A tyrosine with arginine and histidine neighbours marks this site on the core-binding (CB) domain-containing protein from Parabacteroides, the target of a 63-residue minibinder. All structures and binding outcomes here are computed predictions, with nothing measured in an assay.

Target sequence: MEKYYRLSKKERNGTRVFGDYINERAHDKRLLGKDSTADLYQAAGYHFRNFCGKEKCRLSDLNSTLIMDFTNYLQCLRLKTNTINSYLSSLRAIFNAALRSQLVKVKDHPFGELKLKREVTAKRAVSVDIIKQIAAVDLKKDRKLELAADLSLFGFMAYGMPFVDIVHLKKENISGDEIIYNRHKTGVQIRIKMTTGMQLLMEKYQNEGPYIFPVLTDGTDYQGYKLLLAGHNRSLKKIGELLNVPAKLTSYVMRHTWASEALRCNIPIAVISQAMGHTSEKTTRIYLAQLDVSVLNKANQVVTGGLETLLTGKQCHLFAK

Starting binder: MDYSNLDEEEFFDALVQLGAENEKSFERFQKAGYSIYDIMDLYEKGLDSEDGVEEFLFMMKNA

Structure prediction before any mutation:
Amino acid sequence: MEKYYRLSKKERNGTRVFGDYINERAHDKRLLGKDSTADLYQAAGYHFRNFCGKEKCRLSDLNSTLIMDFTNYLQCLRLKTNTINSYLSSLRAIFNAALRSQLVKVKDHPFGELKLKREVTAKRAVSVDIIKQIAAVDLKKDRKLELAADLSLFGFMAYGMPFVDIVHLKKENISGDEIIYNRHKTGVQIRIKMTTGMQLLMEKYQNEGPYIFPVLTDGTDYQGYKLLLAGHNRSLKKIGELLNVPAKLTSYVMRHTWASEALRCNIPIAVISQAMGHTSEKTTRIYLAQLDVSVLNKANQVVTGGLETLLTGKQCHLFAK
Amino acid sequence: MDYSNLDEEEFFDALVQLGAENEKSFERFQKAGYSIYDIMDLYEKGLDSEDGVEEFLFMMKNA
């Protein structure tokens, strides 16, 4: 084991070809199951080898001038800034691995003058089966847990409507068999055809105040909202414990799970984006190209059909499997 | 868009919106066998233009 990690003097002098080292690090990422990172490393390595041409670029040959020249090379391929930055970030991570392994020693970091975006990981969804378990659990003895479950189910049935939009829904937002509201964070108007399951949940919490669900009052400010959100998330944590689910249940999980399930069901990403109330210039153009309520309703039916059947009592086979 | 101050939901929404803005490449990723999490990870890492994604997929096909 220690013999494997001992390096010759030649190897410690940065004599390894950087292109070959890139491939070794891509292989390591693939062995760890990080296939997208491995693919990105291979793409960056492909470009770097093409930049070098016939020349062998060793770890010791890397410097700020060379990396600037490589950046210019990528720009000449007419790659956009973010694409270039993804490749440079990958090569920087690979070079840092070489430094940690003592394969090279440098006075100045070749990537030290570059400003690159920080990497952020995708958020986790839960399976739709967990959503169905939430629908099936008897919470009548604990009104706070019951409300938290019902709000989460309603949000899932409503294109993954986030907690902030759910609690701000007012009775004036109901127009016939539709909910029509402006998304709190984007201002985009969303129209949702109410399913029978959604109507049953709203009827359950019928009240004389302006809000559909009994969460906000007219005096609730932002700090009050944050406390209500925290309480909602604590109730979801308790529900997750009751169901023995390993995943953390939080308010955002319903929205993430709706979108992830819709993608798994092969619903076009443009339809998903519109259902979620996104405001991009391209998303707006898609909307103006007349995606209508029936397209969004069909997408939601594909995503939520099994849960709707459970909530209305039309399918009694969840436990028969 | 400035991703640095986004909460978890806002960040996920931004990635979904970016996928919609690159609909053709998103579908190509799916057809090539990338999971939704892999596609979002690649977008997060800055592979966020149709030209860049098409070049990336061409290289992967011919690797």

Q: Binder E8, in helix 1, rests against that tyrosine, target Y252. What does E8I do?

A: The variant is expected to be a weaker binder, so the starting design remains the current lead. No reliable pose emerges, but a branched hydrocarbon may suit this polar surface less than a flexible acid.

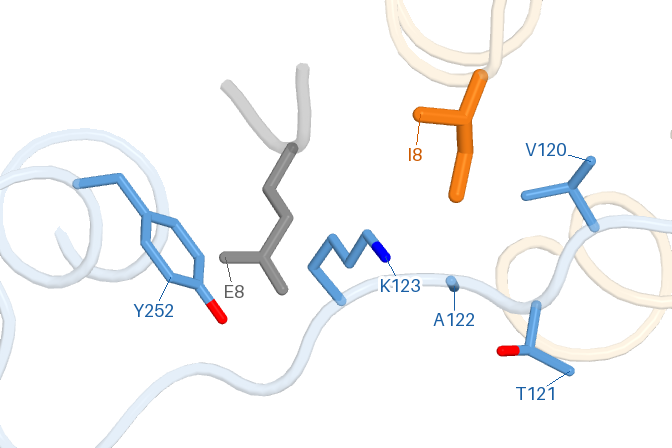
E8I near target K123 and Y252, with the old side chain gray, the new one orange and target residues blue. Dashes in these pictures mark polar contacts in a single prediction; some don't hold up in repeat predictions, and the text doesn't count them.

Q: Binder E23, in helix 2, lies against target I269, while M60, in helix 4, has no steady partner. How does E23V/M60K fare?

A: Weaker binding is expected, and the binder's placement is uncertain. Either mutation could be responsible.

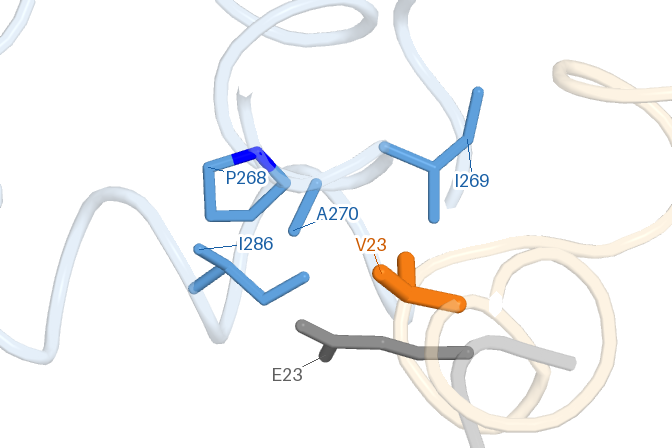
E23V beside target P268, I269 and A270.

Q: F11I/E23L changes the same neighbour of target I269, along with binder F11 in helix 1, which lacks a consistent target contact. What follows?

A: This too is expected to be a weaker binder, with no dependable pose. Position 23 may prefer a polar side chain, though both hydrophobic replacements come with a second mutation.

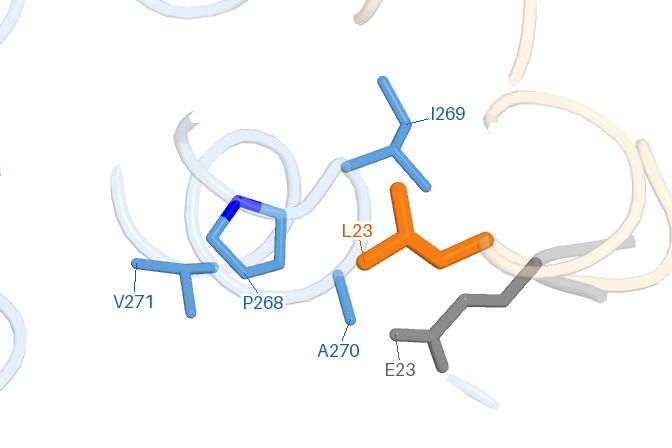
E23L beside target I269, A270 and V271.

Q: Binder I36, in helix 3, touches target S260 and L263. What comes of shortening it with I36V?

A: The prediction is a weaker binder with no settled position. Valine perhaps leaves too little bulk for the contact.

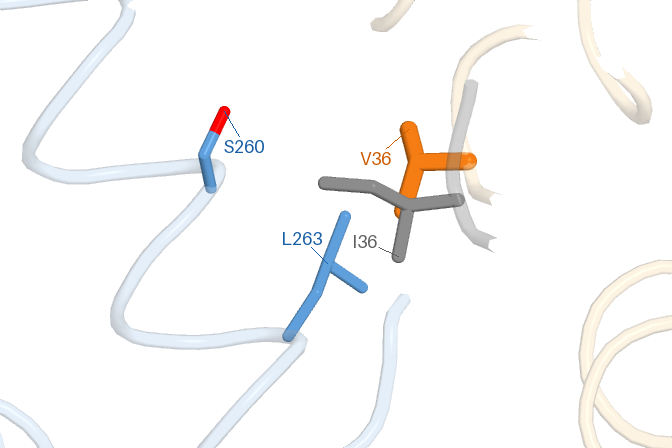
I36V with target S260 and L263.

Q: Binder E44, in helix 3, grazes target E119 and V120. What does the charge reversal E44K bring?

A: It is expected to be a stronger binder and becomes the current lead. K44 has no steady target partner, but the pose shifts. Binder A20 meets target A270, and binder Y37 touches T121 and hydrogen-bonds to H256, while packing against target R255 and S260 is reduced. Less repulsion from target E119 may explain the gain.

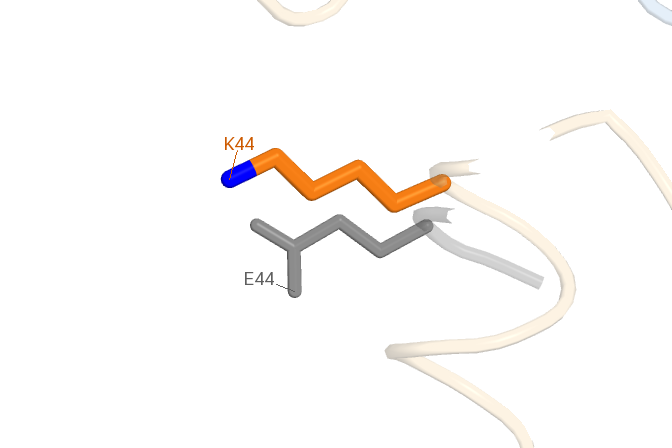
E44K, with no target residue close enough to draw.

Q: Binder Q30 now hydrogen-bonds to the backbone of target L263, and binder M59 nestles among target L88, S89, R92, L114 and L116. What about Q30M/M59Q?

A: A weaker binder is expected, and its pose is unresolved. A polar amide may fit poorly among leucines, or the cost may lie in methionine's inability to keep the hydrogen bond.

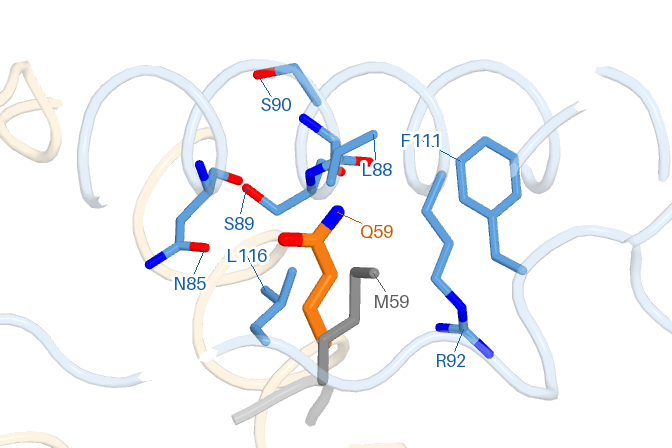
M59Q among target L88, S89, R92 and L116.

Q: Binder Q17, in helix 1, leans on target H278 and hydrogen-bonds to the backbone of T279. How does Q17E compare?

A: It is expected to bind more weakly and cannot be placed reliably. Glutamate keeps the shape but lacks the amide donor that the backbone bond probably uses.

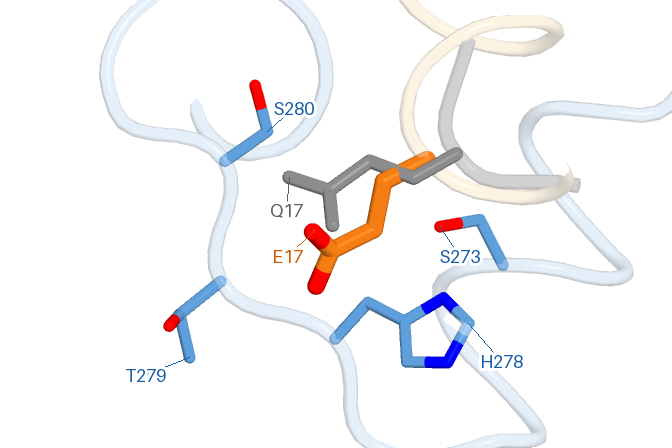
Q17E near target H278 and T279.

Q: Binder D13, in helix 1, forms salt bridges with target R183 and R255, hydrogen-bonds to Y252 and touches H278. What is the effect of D13Y?

A: The variant is expected to be a much weaker binder. No clear pose is available, but a bulky neutral ring probably cannot replace a small acid between arginines.

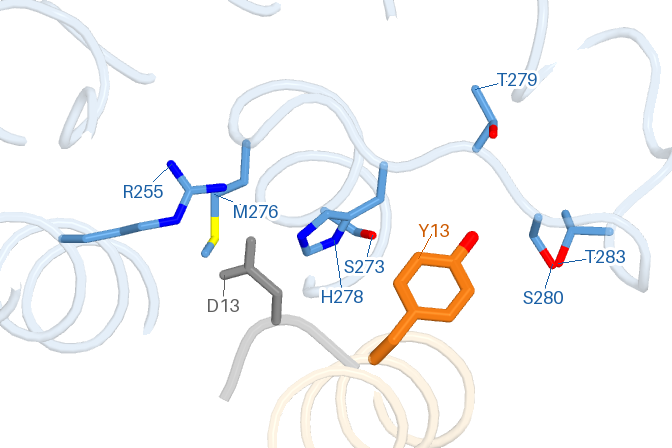
D13Y near target R255, M276 and H278.

Q: Q17D puts a shorter, acidic side chain where binder Q17 meets target H278 and T279. What happens?

A: Binding is expected to weaken, with the pose left in doubt. Like glutamate, aspartate presumably gives up the backbone hydrogen bond.

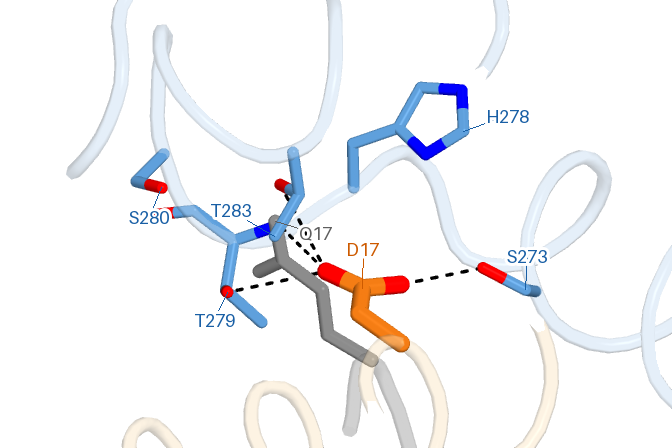
Q17D near target S273, H278 and T279.

Q: In helix 4, binder E55 pairs with target R92, touches A93 and hydrogen-bonds to N96, while binder F58 lies on R92. How does E55I/F58D do?

A: It is expected to bind about equally well, and the current lead stays. I55 contacts target S89, R92 and A93, D58 only brushes R92, and binder L47 and D48 lose their contacts with target L40 and T37. New packing may offset the losses.

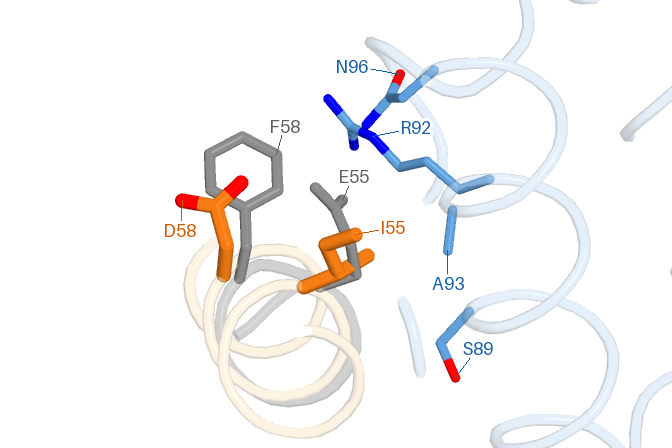
E55I/F58D with target S89, R92, A93 and N96.

Q: Binder E21, in helix 1, hydrogen-bonds to target S280 and touches K282, and binder loop residue Y34 rests on target R118. What does E21I/Y34I give?

A: A far weaker binder is expected, without a trustworthy pose. Losing an acid near lysine, an aromatic ring against arginine, or both could account for it.

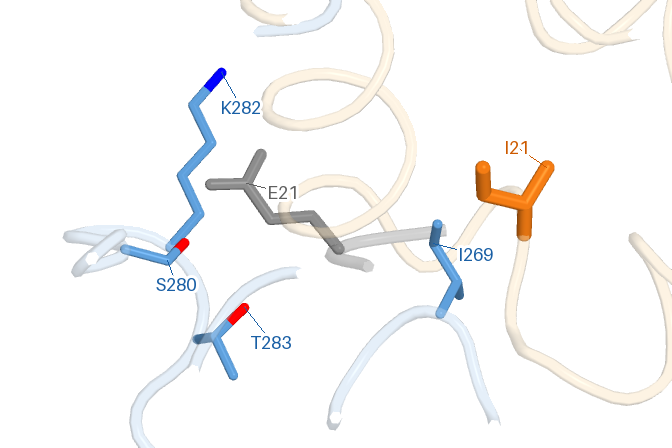
E21I near target S280 and K282.

Q: E21H/M59Y alters the same contact with target S280 and K282, plus the binder methionine beside target L88, L114 and L116. What is the result?

A: This is expected to be a much weaker binder, and its placement is unclear. Both variants lacking E21 do badly, as do both lacking M59, which suggests these residues matter without isolating either.

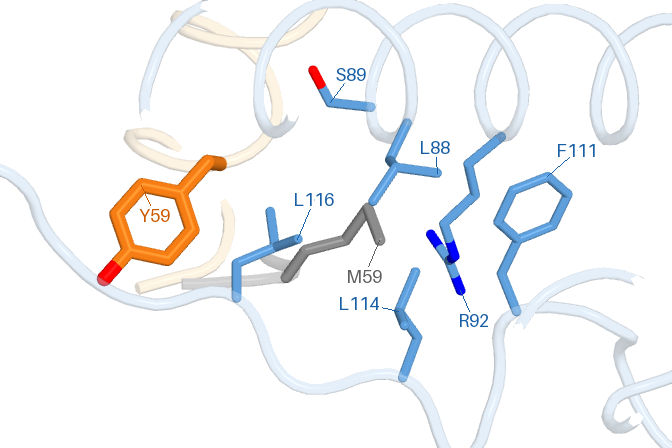
M59Y among target L88, F111, L114 and L116.

Q: Binder Q17 contacts target H278 and T279, and G19, in the same binder helix, just reaches target I269. Where does Q17D/G19A land?

A: It is expected to be a much stronger binder and takes over as the current lead. D17 hydrogen-bonds to target S273 and H278, and A19 sits against I269. Binder S4 and Y34 gain bonds to target K34 and L116, while some contacts go, including the salt bridge from binder E8 to target R124. Since Q17D alone is unfavorable, G19A makes the difference here, plausibly by steadying the helix and adding packing. Whether it needs D17 is untested.

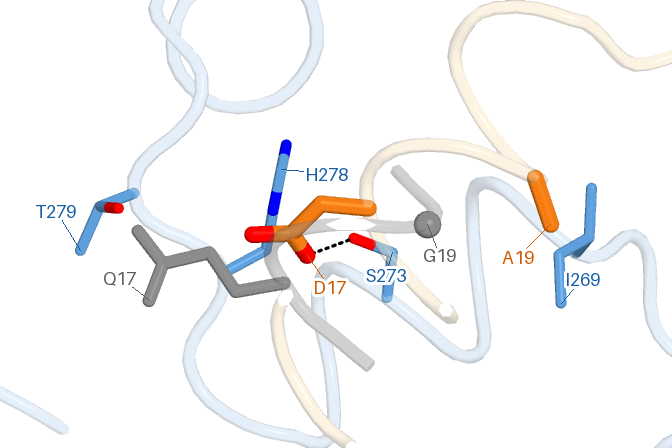
Q17D/G19A with target I269, S273 and H278.

Q: Binder E55 now hydrogen-bonds to target S89 and still pairs with R92. What does E55R do?

A: Much weaker binding is expected, with no convincing pose. Because isoleucine is tolerated here alongside F58D, repulsion from target R92 or crowding seems likelier than the lost salt bridge alone.

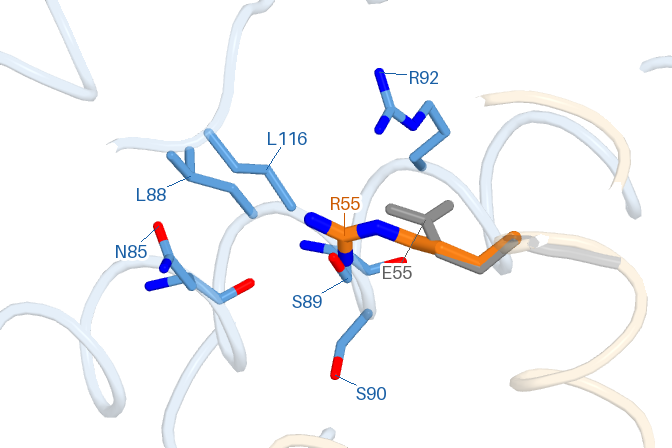
E55R near target S89 and R92.

Q: Binder S4, in the opening loop, bonds through its backbone to target K34, and binder K44 has no regular partner. How does S4W/K44E fare?

A: The variant is expected to be a stronger binder and becomes the current lead. W4 lies against target L32 and K34, and the restored E44 skims R124. The pose shifts, bringing binder N5 and D7 to target K226 as helix 1 leaves target A259 and S273. The broad tryptophan ring may anchor the loop, but the two mutations' effects are not separated.

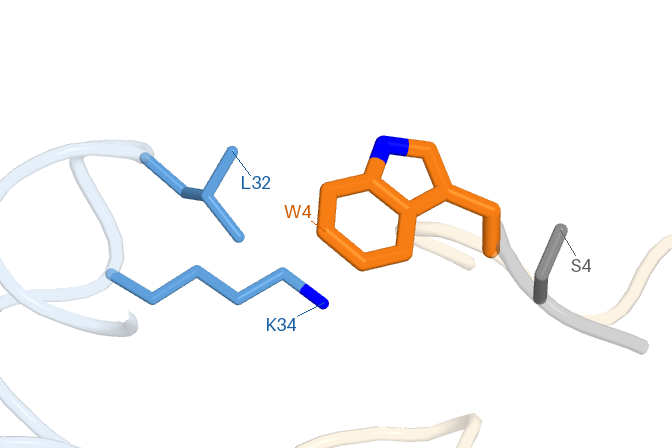
S4W with target L32 and K34.

The best design overall carries S4W/Q17D/G19A and is expected to be a much stronger binder than the start: MDYWNLDEEEFFDALVDLAAENEKSFERFQKAGYSIYDIMDLYEKGLDSEDGVEEFLFMMKNA

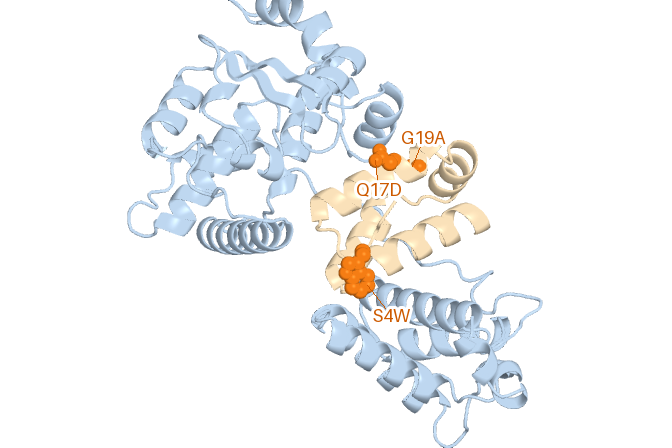
The final complex, with the target pale blue, the binder pale orange and side chains that differ from the start as orange spheres.

The predictions favor a binder that offers acids to this target's lysines and arginines. In the final pose, binder D7 and E10 pair with target K226, binder D13 and D17 with K185, binder E23 with K282, and binder E55 with R92. Binder E8 hydrogen-bonds to target Y252. Several partners change as the pose shifts, so the chemistry is a safer guide than any exact pairing.

They also favor nonpolar packing between the charges: small A19 against target I286, M59 against target L116, and aromatic rings at binder positions 4, 12, 34 and 37. They argue against tyrosine at binder position 13, arginine at 55, isoleucine at 8, valine at 36, and an acid at 17 while 19 remains glycine. Replacing binder E21, E23 or M59 also looks risky, though that evidence comes only from paired mutations.